Student: The target is a bacterial histidine triad nucleotide-binding protein, and the site mixes exposed hydrophobic side chains with charges, histidines and bare loop backbone. How does an antibody Fv cover the greasy parts while satisfying the polar ones?

Target: MSEKDCIFCKIIAGEFNTEFIVDEPEYVAFHDINPKAPVHALVVPKEHFASLNEINDPMLMGKLLEGVKKTAQKLGVGENFRTVVNTGKGAGQVVFHAHFHVLGGKVLP

Starting design: VH: EVQLQQSGAELARPGASVKLSCKASGYTFTLYFMQWVKQRPGQGLEWIGAIFPGSGSTRYIQNFKGKATLTADKSSSTAYMQLSSLASEDSAVYYCARLQFSDFGDLKLYWGQGTSVTVSS VL: DIVMTQSPASLSMAIGEKVTIRCITSTDKDSYINWYQQKPGEPPKLLISELQGRYPGVPSRFSSSGYGTDFVFTIENMLSEDVADYYCLQIRDIVLTFGGGTKLEIK

Computed backbone of the complex, before any changes:
């Protein structure tokens, strides 16, 4: 089953005992295991969408951006953070489950 | 620096079991998948499966279900593969490899040096 | 199930000739193709990543291209040190699928 090989779906299902920074009905937030900044977290919808382009519900998009802000605040970077969404292979997306990067804790290049 | 140090060569009888080790250093062991790969003499590379050491979660390709068992010891940063019911086709070099998995241009494997297993009648 | 077909299985080339190795995968969805070189007694060495391009320290005579499910690896001006086995690897999430390999020899 191809969707069942999705690492983020497995994280959401609890297969890796991931400690969530935020756990809401629509999304979770957790730390990126390859941090590119002193704070690097992911905000991830619980429903599987391969990329941002597959999310069609504006209310979910709003909830995900609220999740980004909430995660940044919980991690102490609420005043200064960067949000990145890589959409598609050509933009460098590697995990094909939509996710929002939250980066902070230093001046970012 | 990421380093994967694999255990030494094994000589085993048919029907026996061996347990290979892969000691990791230079990174947080519990946070990355560890992959295992088989290569018979003069043959290609064959994926066996992966383990996430943080939870012990595993994935195996069908051909190795029942043959290989992947485990990890968090306290020693060591991944293990046990091969059971050894036969001549299990004679091979076995690699561990750490999968780096990141949107920011980090999708690659860091390989161990390999462990030779010889099953002799 | 992903099927990866690598051709040719073996290739004998003269020094200075162009080497072409091809991999065809059953799907390119949500995945990346990397190319590895393996010399006897050594683990595989990454040459080219679809995501990152040619890995640092890899000579410019090595290149790769792809469209859809069809991927081509090229060595311009083969050298004796290029004698090795070559593999394409598809990475899709945590799942690895290797091509069957190509043994490259000097004619």
């Amino acid at each position: 089953m191809s969707e069942k090989d999705c690492i983020f779906c497995k994280i959401i299902a609890g297969e890796f005992n991931t400690e969530f920074i935020v756990d809401e009905p629509e999304y979770v937030a957790f730390h990126d295991i390859n941090p590119k900044a002193p704070v690097h977290a992911l905000v991830v919808p619980k429903e599987h969408f391969a990329s941002l382009n597959e999310i069609n519900d504006p209310m979910l998009m709003g909830k995900l951006l609220e999740g980004v802000k909430k995660t940044a605040q919980k991690l102490g970077v609420g005043e200064n953070f960067r949000t990145v969404v890589n959409t598609g292979k050509g933009a460098g997306q590697v995990v094909f489950h939509a996710h929002f990067h939250v980066l902070g804790g230093k001046v970012l290049p | 620096e990421v380093q994967l140090q694999q255990s030494g060569a094994e000589l085993a009888r048919p029907g026996a079991s061996v347990k290979l080790s892969c000691k990791a250093s230079g990174y947080t062991f519990t946070l990355y998948f560890m992959q295992w790969v088989k290569q018979r003499p003069g043959q290609g590379l064959e994926w066996i499966g992966a383990i996430f050491p943080g939870s012990g979660s595993t994935r195996y390709i069908q051909n190795f279900k029942g043959k290989a068992t992947l485990t990890a010891d968090k306290s020693s940063s060591t991944a293990y593969m046990q091969l059971s019911s050894l036969a001549s086709e299990d004679s091979a070099v076995y690699y561990c490899a750490r999968l780096q998995f990141s949107d920011f241009g980090d999708l690659k494997l860091y390989w161990g040096q390999g462990t030779s297993v010889t099953v002799s009648s | 199930d992903i099927v990866m077909t690598q051709s040719p299985a073996s290739l004998s080339m003269a020094i200075g000739e162009k080497v072409t190795i091809r991999c065809i995968t059953s799907t390119d969805k949500d995945s990346y193709i990397n190319w590895y070189q393996q010399k006897p007694g050594e683990p595989p060495k990454l040459l080219i990543s679809e995501l990152q391009g040619r890995y640092p320290g890899v000579p410019s005579r090595f290149s790769s291209s792809g469209y859809g499910t069809d991927f081509v690896f090229t060595i311009e001006n083969m050298l004796s040190e290029d004698v090795a086995d070559y593999y394409c690897l598809q990475i899709r999430d945590i799942v690895l699928t290797f091509g069957g390999g190509t043994k490259l020899e000097i004619k």

Tutor: We can compare candidates, though all structures and binding effects here are model predictions, untested by experiment. Numbering is sequential along each chain, with no antibody scheme.

Student: What does heavy-chain L31V+S102N+D103R do? L31 rests on target I33 and S102 on target N34, while D103 hydrogen-bonds to target H99, H101 and the V94 backbone.

Tutor: It is strongly disfavored by the calculation, and no reliable pose emerges. A long cation may suit the histidines poorly, but the mutations cannot be separated.

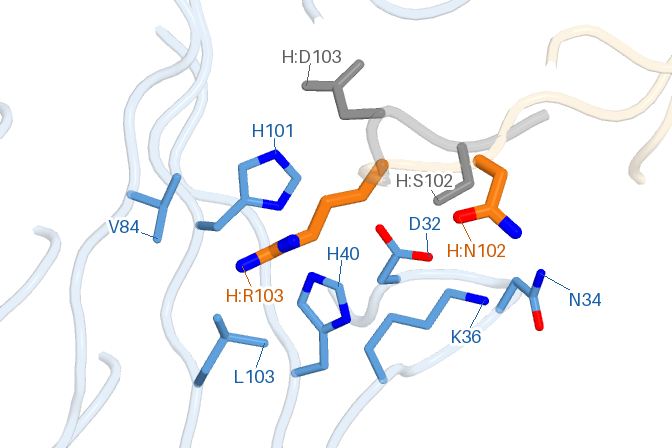
Heavy-chain D103R and S102N near target D32, N34 and H101, with old side chains gray, new ones orange and target residues blue. These views use one predicted model apiece and draw its polar contacts as dashes; a bond that most other predictions lack is treated as absent in the text.

Student: And light-chain S31Y+Y32F+L51I? S31 bonds through its backbone to target K89, and L51 touches target G92. Y32 bonds to the backbone of target K89 and Q93 and lies against both, plus V94 and F96.

Tutor: It ranks about level with the start, which we keep. Y31 retains the backbone bond and I51 only grazes target V94. F32 loses its hydrogen bonds but still covers target K89, V94 and F96, suggesting the ring matters more than the hydroxyl.

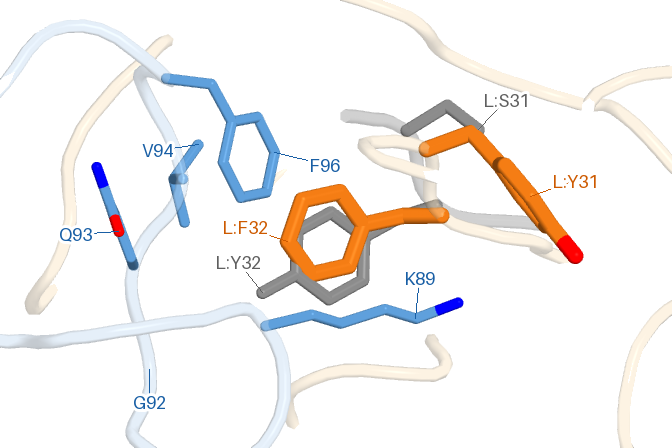
Light-chain Y32F and S31Y beside target K89, Q93, V94 and F96.

Student: What about heavy-chain D103S with light-chain D30M? D103 reaches the target histidines, and D30 sits against target F96.

Tutor: Predicted affinity is much lower, with no dependable pose. Serine may be too short to preserve the aspartate's bonds, though the methionine could also be responsible.

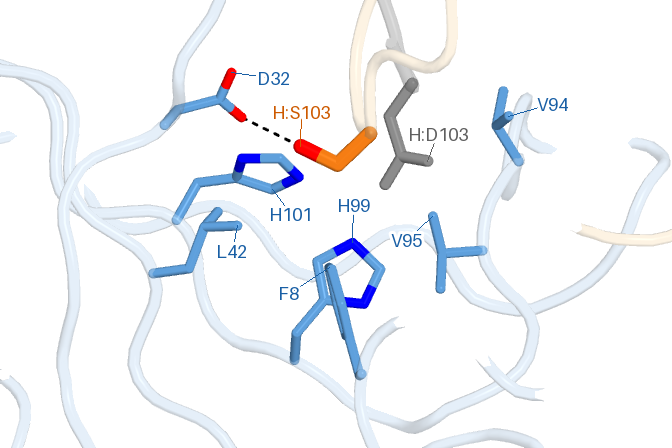
Heavy-chain D103S among target V94, H99 and H101.

Student: Take heavy-chain F33L+F101L. Both rings touch target I7; F33 also meets target F16, and F101 meets target V94 and V95.

Tutor: This pair outperforms the start in silico and becomes the running best. Both leucines keep target I7. Heavy-chain F52 gains target K10, and G54 and S55 gain backbone bonds to target N17 and E15, although heavy-chain Y32 releases target N34. Smaller hydrophobes may let the neighboring loop settle closer.

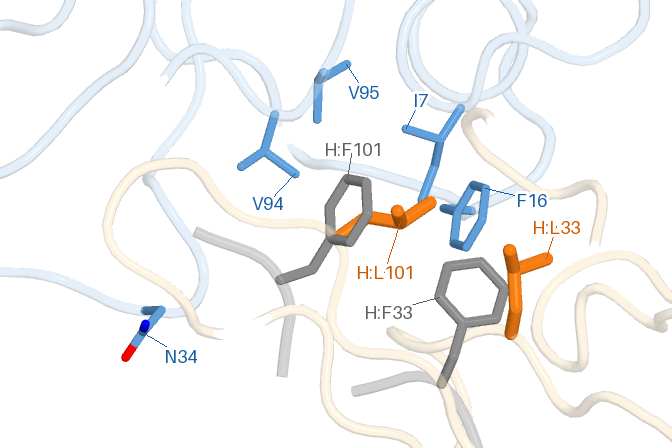
Heavy-chain F101L and F33L facing target I7, F16, V94 and V95.

Student: How does heavy-chain L31Q+D103G+F104G fare? L31 touches target I33. D103 now bonds to target N86, H99, H101 and the V94 and V95 backbone, while F104 lies against target K36, H40 and H101.

Tutor: It ranks higher, and all three mutations carry forward. Q31 still touches target I33. Both glycines bond through their backbone to target D32, G104 also to target K36, and heavy-chain Y32 and Q100 gain bonds to target N34. Shedding side chains seemingly lets the CDR-H3 backbone approach this polar stretch.

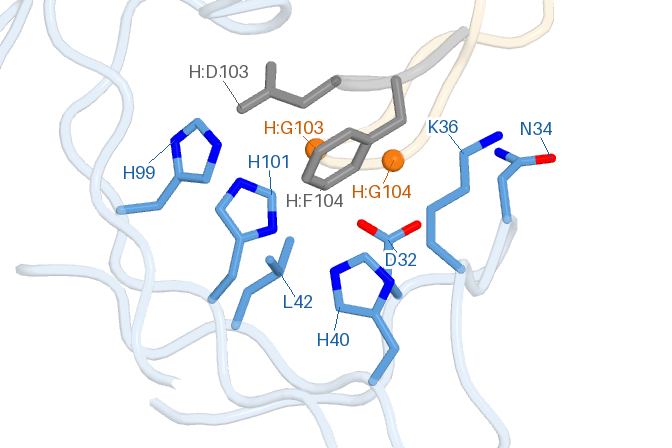
Heavy-chain D103G and F104G near target D32, K36, H40 and H101.

Student: Consider heavy-chain G54A with light-chain S31N+V95I. G54 skims target E15 and N17, S31 bonds to target K89, and V95 touches target D5.

Tutor: The candidate is far inferior by the score. A54 reaches target F16 and the light-chain contacts persist, but heavy-chain Y32, Q100 and S102 lose interactions with target N34. The added bulk may shift the binder, though the local contacts don't reveal which mutation matters.

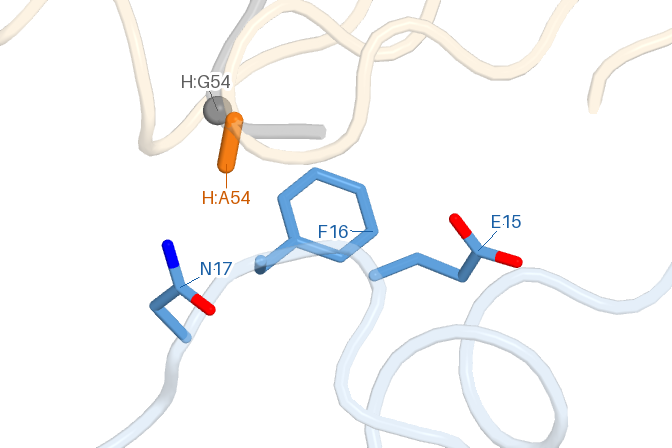
Heavy-chain G54A beside target E15, F16 and N17.

Student: What happens with heavy-chain R59H+L101H+G104T? R59 forms a salt bridge with target D5, close to the like charge of target K4. L101 touches target I7 and V95, and G104 bonds to target D32 and K36.

Tutor: It falls far below the running best. The salt bridge disappears, and heavy-chain H101 keeps only target I7. T104 trades the glycine's bonds for one to the target N34 backbone and contact with K36 and H40. Heavy-chain Y32 also loses its bonds to target I33 and N34, so several losses probably add up.

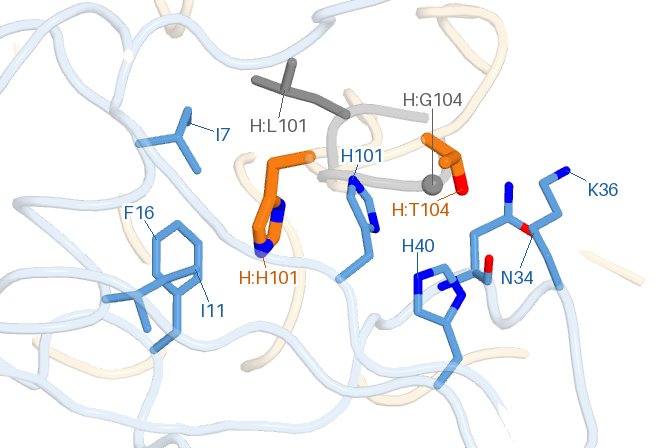
Heavy-chain G104T and L101H with target I7, N34, K36 and H40.

Student: And heavy-chain S57T+L101E with light-chain Y32M? S57 bonds to target E15, L101 covers target I7 and V95, and Y32 lies along target K89, Q93 and F96.

Tutor: The calculation heavily disfavors it and gives no trustworthy pose. Placing a carboxylate against hydrophobic residues and removing the aromatic ring are both plausible causes.

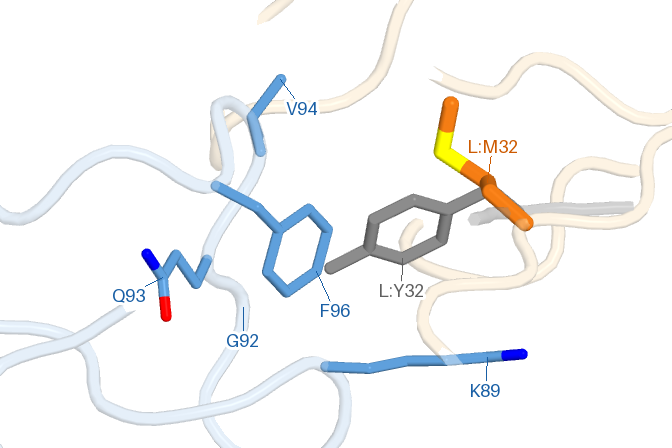
Light-chain Y32M, laid onto the earlier design's pose, near target K89, Q93 and F96.

Student: What about heavy-chain G103D alone? The glycine bonds through its backbone to target D32.

Tutor: Predicted affinity is lower. The aspartate recovers its bonds to target N86, H99, H101 and the V94 and V95 backbone. However, the D32 bond goes, as do heavy-chain bonds to target I33, N34 and E15. Burying a charge and displacing the loop may cost more than the new bonds repay.

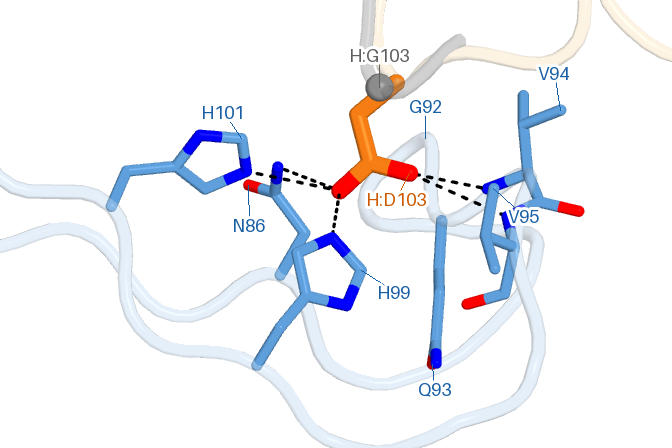
Heavy-chain G103D, with the old binder laid onto the new pose, among target N86, V94, H99 and H101.

Student: And heavy-chain L101V, where leucine spans target I7 and V95?

Tutor: It underperforms in silico. Valine keeps target I7 but misses V95, and heavy-chain Y32 loses its bonds to target I33 and N34, despite gains elsewhere. Valine is probably too short to bridge the patch.

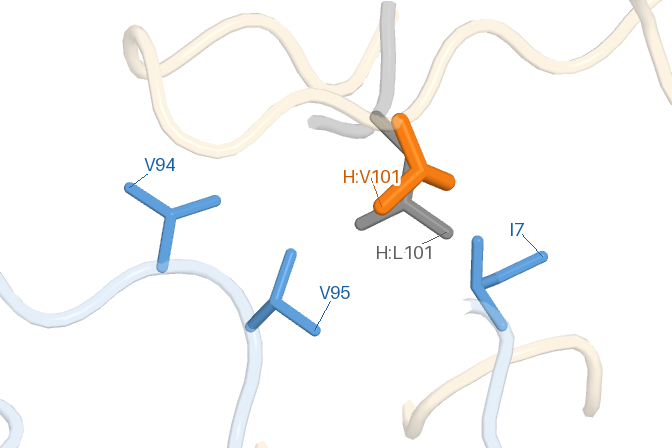
Heavy-chain L101V facing target I7, V94 and V95.

Student: What of light-chain Y32E? The tyrosine bonds to the backbone of target K89 and Q93 and leans on both, plus F96.

Tutor: That ranks far lower. Glutamate finds no stable contact, even with the lysine nearby, and heavy-chain interactions with target I33 and E15 are lost too. Since phenylalanine is tolerated in the earlier combination, this spot likely needs a broad nonpolar face.

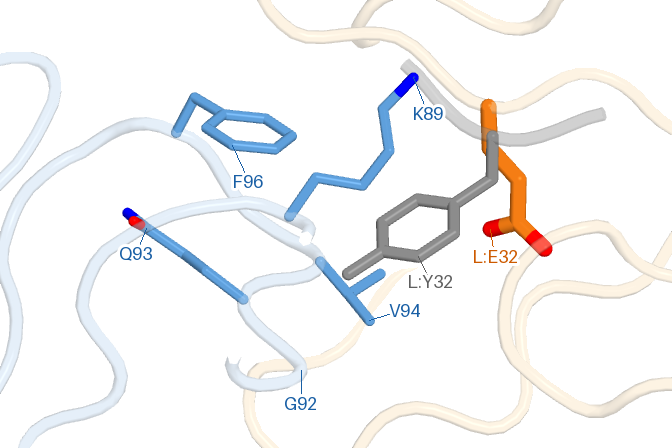
Light-chain Y32E beside target K89, Q93 and F96.

Student: How about heavy-chain F52M? The ring rests on target K10 and F16.

Tutor: Methionine is superior by the score and joins the running best. It keeps both contacts, while heavy-chain L33 gains target F16 and R59 presses against target D5, although S55 loses a bond to target E15. A flexible hydrophobe may leave its neighbors more room to pack.

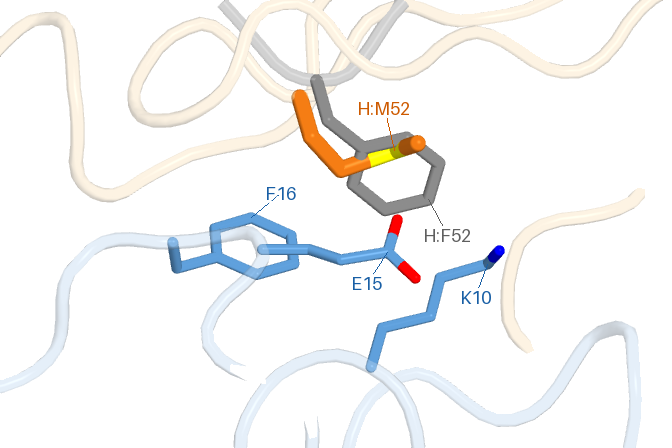
Heavy-chain F52M against target K10, E15 and F16.

Student: And heavy-chain G104I, replacing the glycine whose backbone bonds to target D32 and K36?

Tutor: Predicted affinity drops sharply. Isoleucine contacts target K36, H40 and H101, but the glycine's bonds vanish, along with those from heavy-chain Y32 to target I33 and N34 and from S102 to target D32. The side chain appears to hold the loop away from its polar partners.

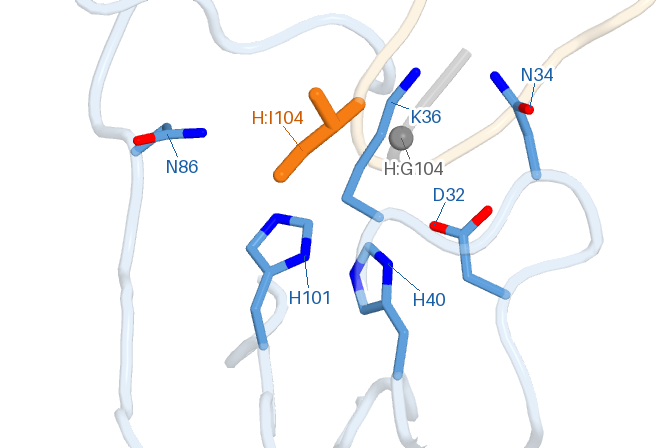
Heavy-chain G104I near target D32, K36, H40 and H101.

Student: What follows from heavy-chain L101K+L107A with light-chain E50S? The leucines cover target I7, V95 and V94, and E50 forms a salt bridge with target K89.

Tutor: It is strongly disfavored, and its pose is uncertain. Charge on the hydrophobic patch, reduced cover and the missing acid could each contribute.

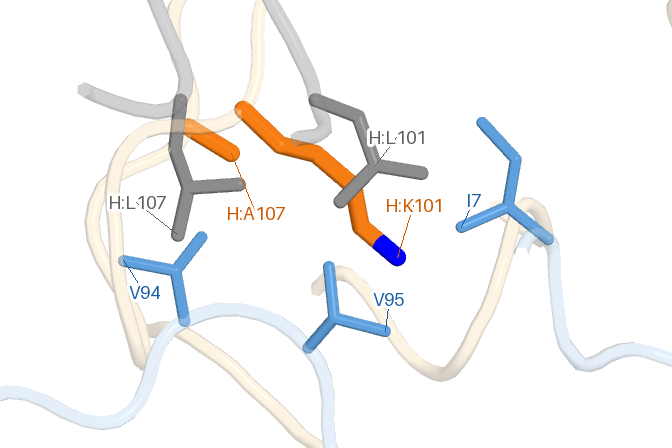
Heavy-chain L101K and L107A, laid onto the earlier design's pose, near target I7, V94 and V95.

Student: And heavy-chain G104Y with light-chain I94V? G104 bonds to target D32 and K36, and I94 touches target D5, I7 and K10.

Tutor: This underperforms badly in silico. Y104 lies against target K36, H40 and H101 without the glycine's bonds, and heavy-chain Y32 again loses its bonds to target I33 and N34. Light-chain V94 gains a backbone bond to target D5 but loses I7. The resemblance to G104I suggests that bulk at 104 is again at fault.

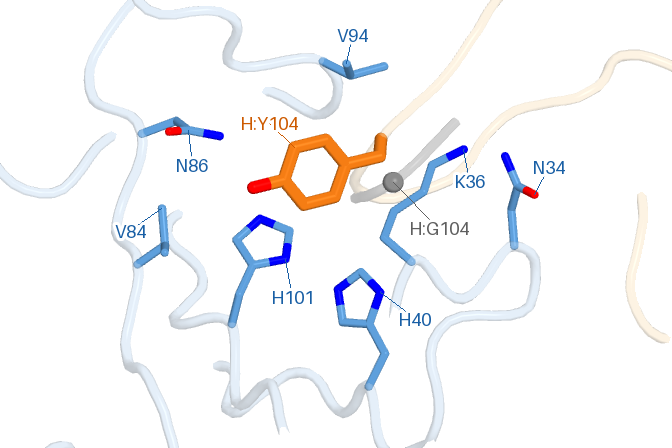
Heavy-chain G104Y among target N34, K36, H40 and H101.

Student: Which design comes out best overall?

Tutor: The one carrying heavy-chain L31Q+F33L+F52M+L101+D103G+F104G, where L101 comes from F101L, with the light chain unchanged. It ranks far above the start, and its predicted interface is confident.

Final design: VH: EVQLQQSGAELARPGASVKLSCKASGYTFTQYLMQWVKQRPGQGLEWIGAIMPGSGSTRYIQNFKGKATLTADKSSSTAYMQLSSLASEDSAVYYCARLQLSGGGDLKLYWGQGTSVTVSS VL: DIVMTQSPASLSMAIGEKVTIRCITSTDKDSYINWYQQKPGEPPKLLISELQGRYPGVPSRFSSSGYGTDFVFTIENMLSEDVADYYCLQIRDIVLTFGGGTKLEIK

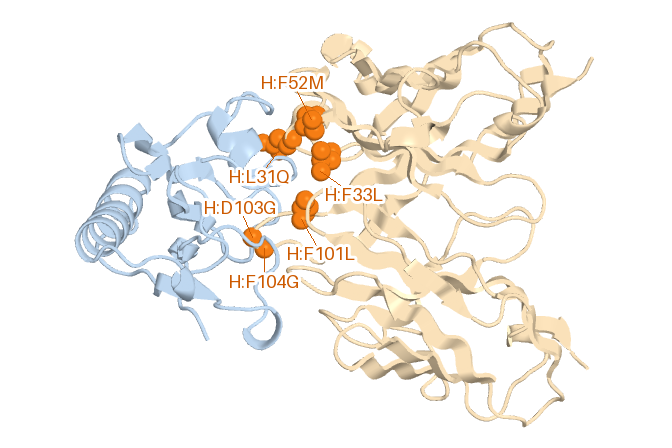
The whole final complex, with the target pale blue, the binder pale orange and side chains that differ from the start as orange spheres.

Student: So what does this target want from a binder?

Tutor: The predictions favor medium-sized aliphatic side chains over target I7, V95 and F16: leucine at heavy-chain 33 and 101, and methionine at 52. They favor glycine at heavy-chain 103 and 104, whose backbone meets target D32 and K36 while heavy-chain Y32, Q100 and S102 bond to target N34. Light-chain 32 appears to need an aromatic ring against target K89 and F96. The salt bridges from heavy-chain R59 to target D5 and light-chain E50 to target K89 remain, though neither is tested alone.

The predictions argue against bulk at heavy-chain 104, restoring aspartate at 103, shortening 101, and an acid at light-chain 32. Charge at heavy-chain 101 is also suspect, though seen only in combinations. Here, extra side-chain contacts seem a poor trade when they cost the hydrogen bonds around target D32 to N34.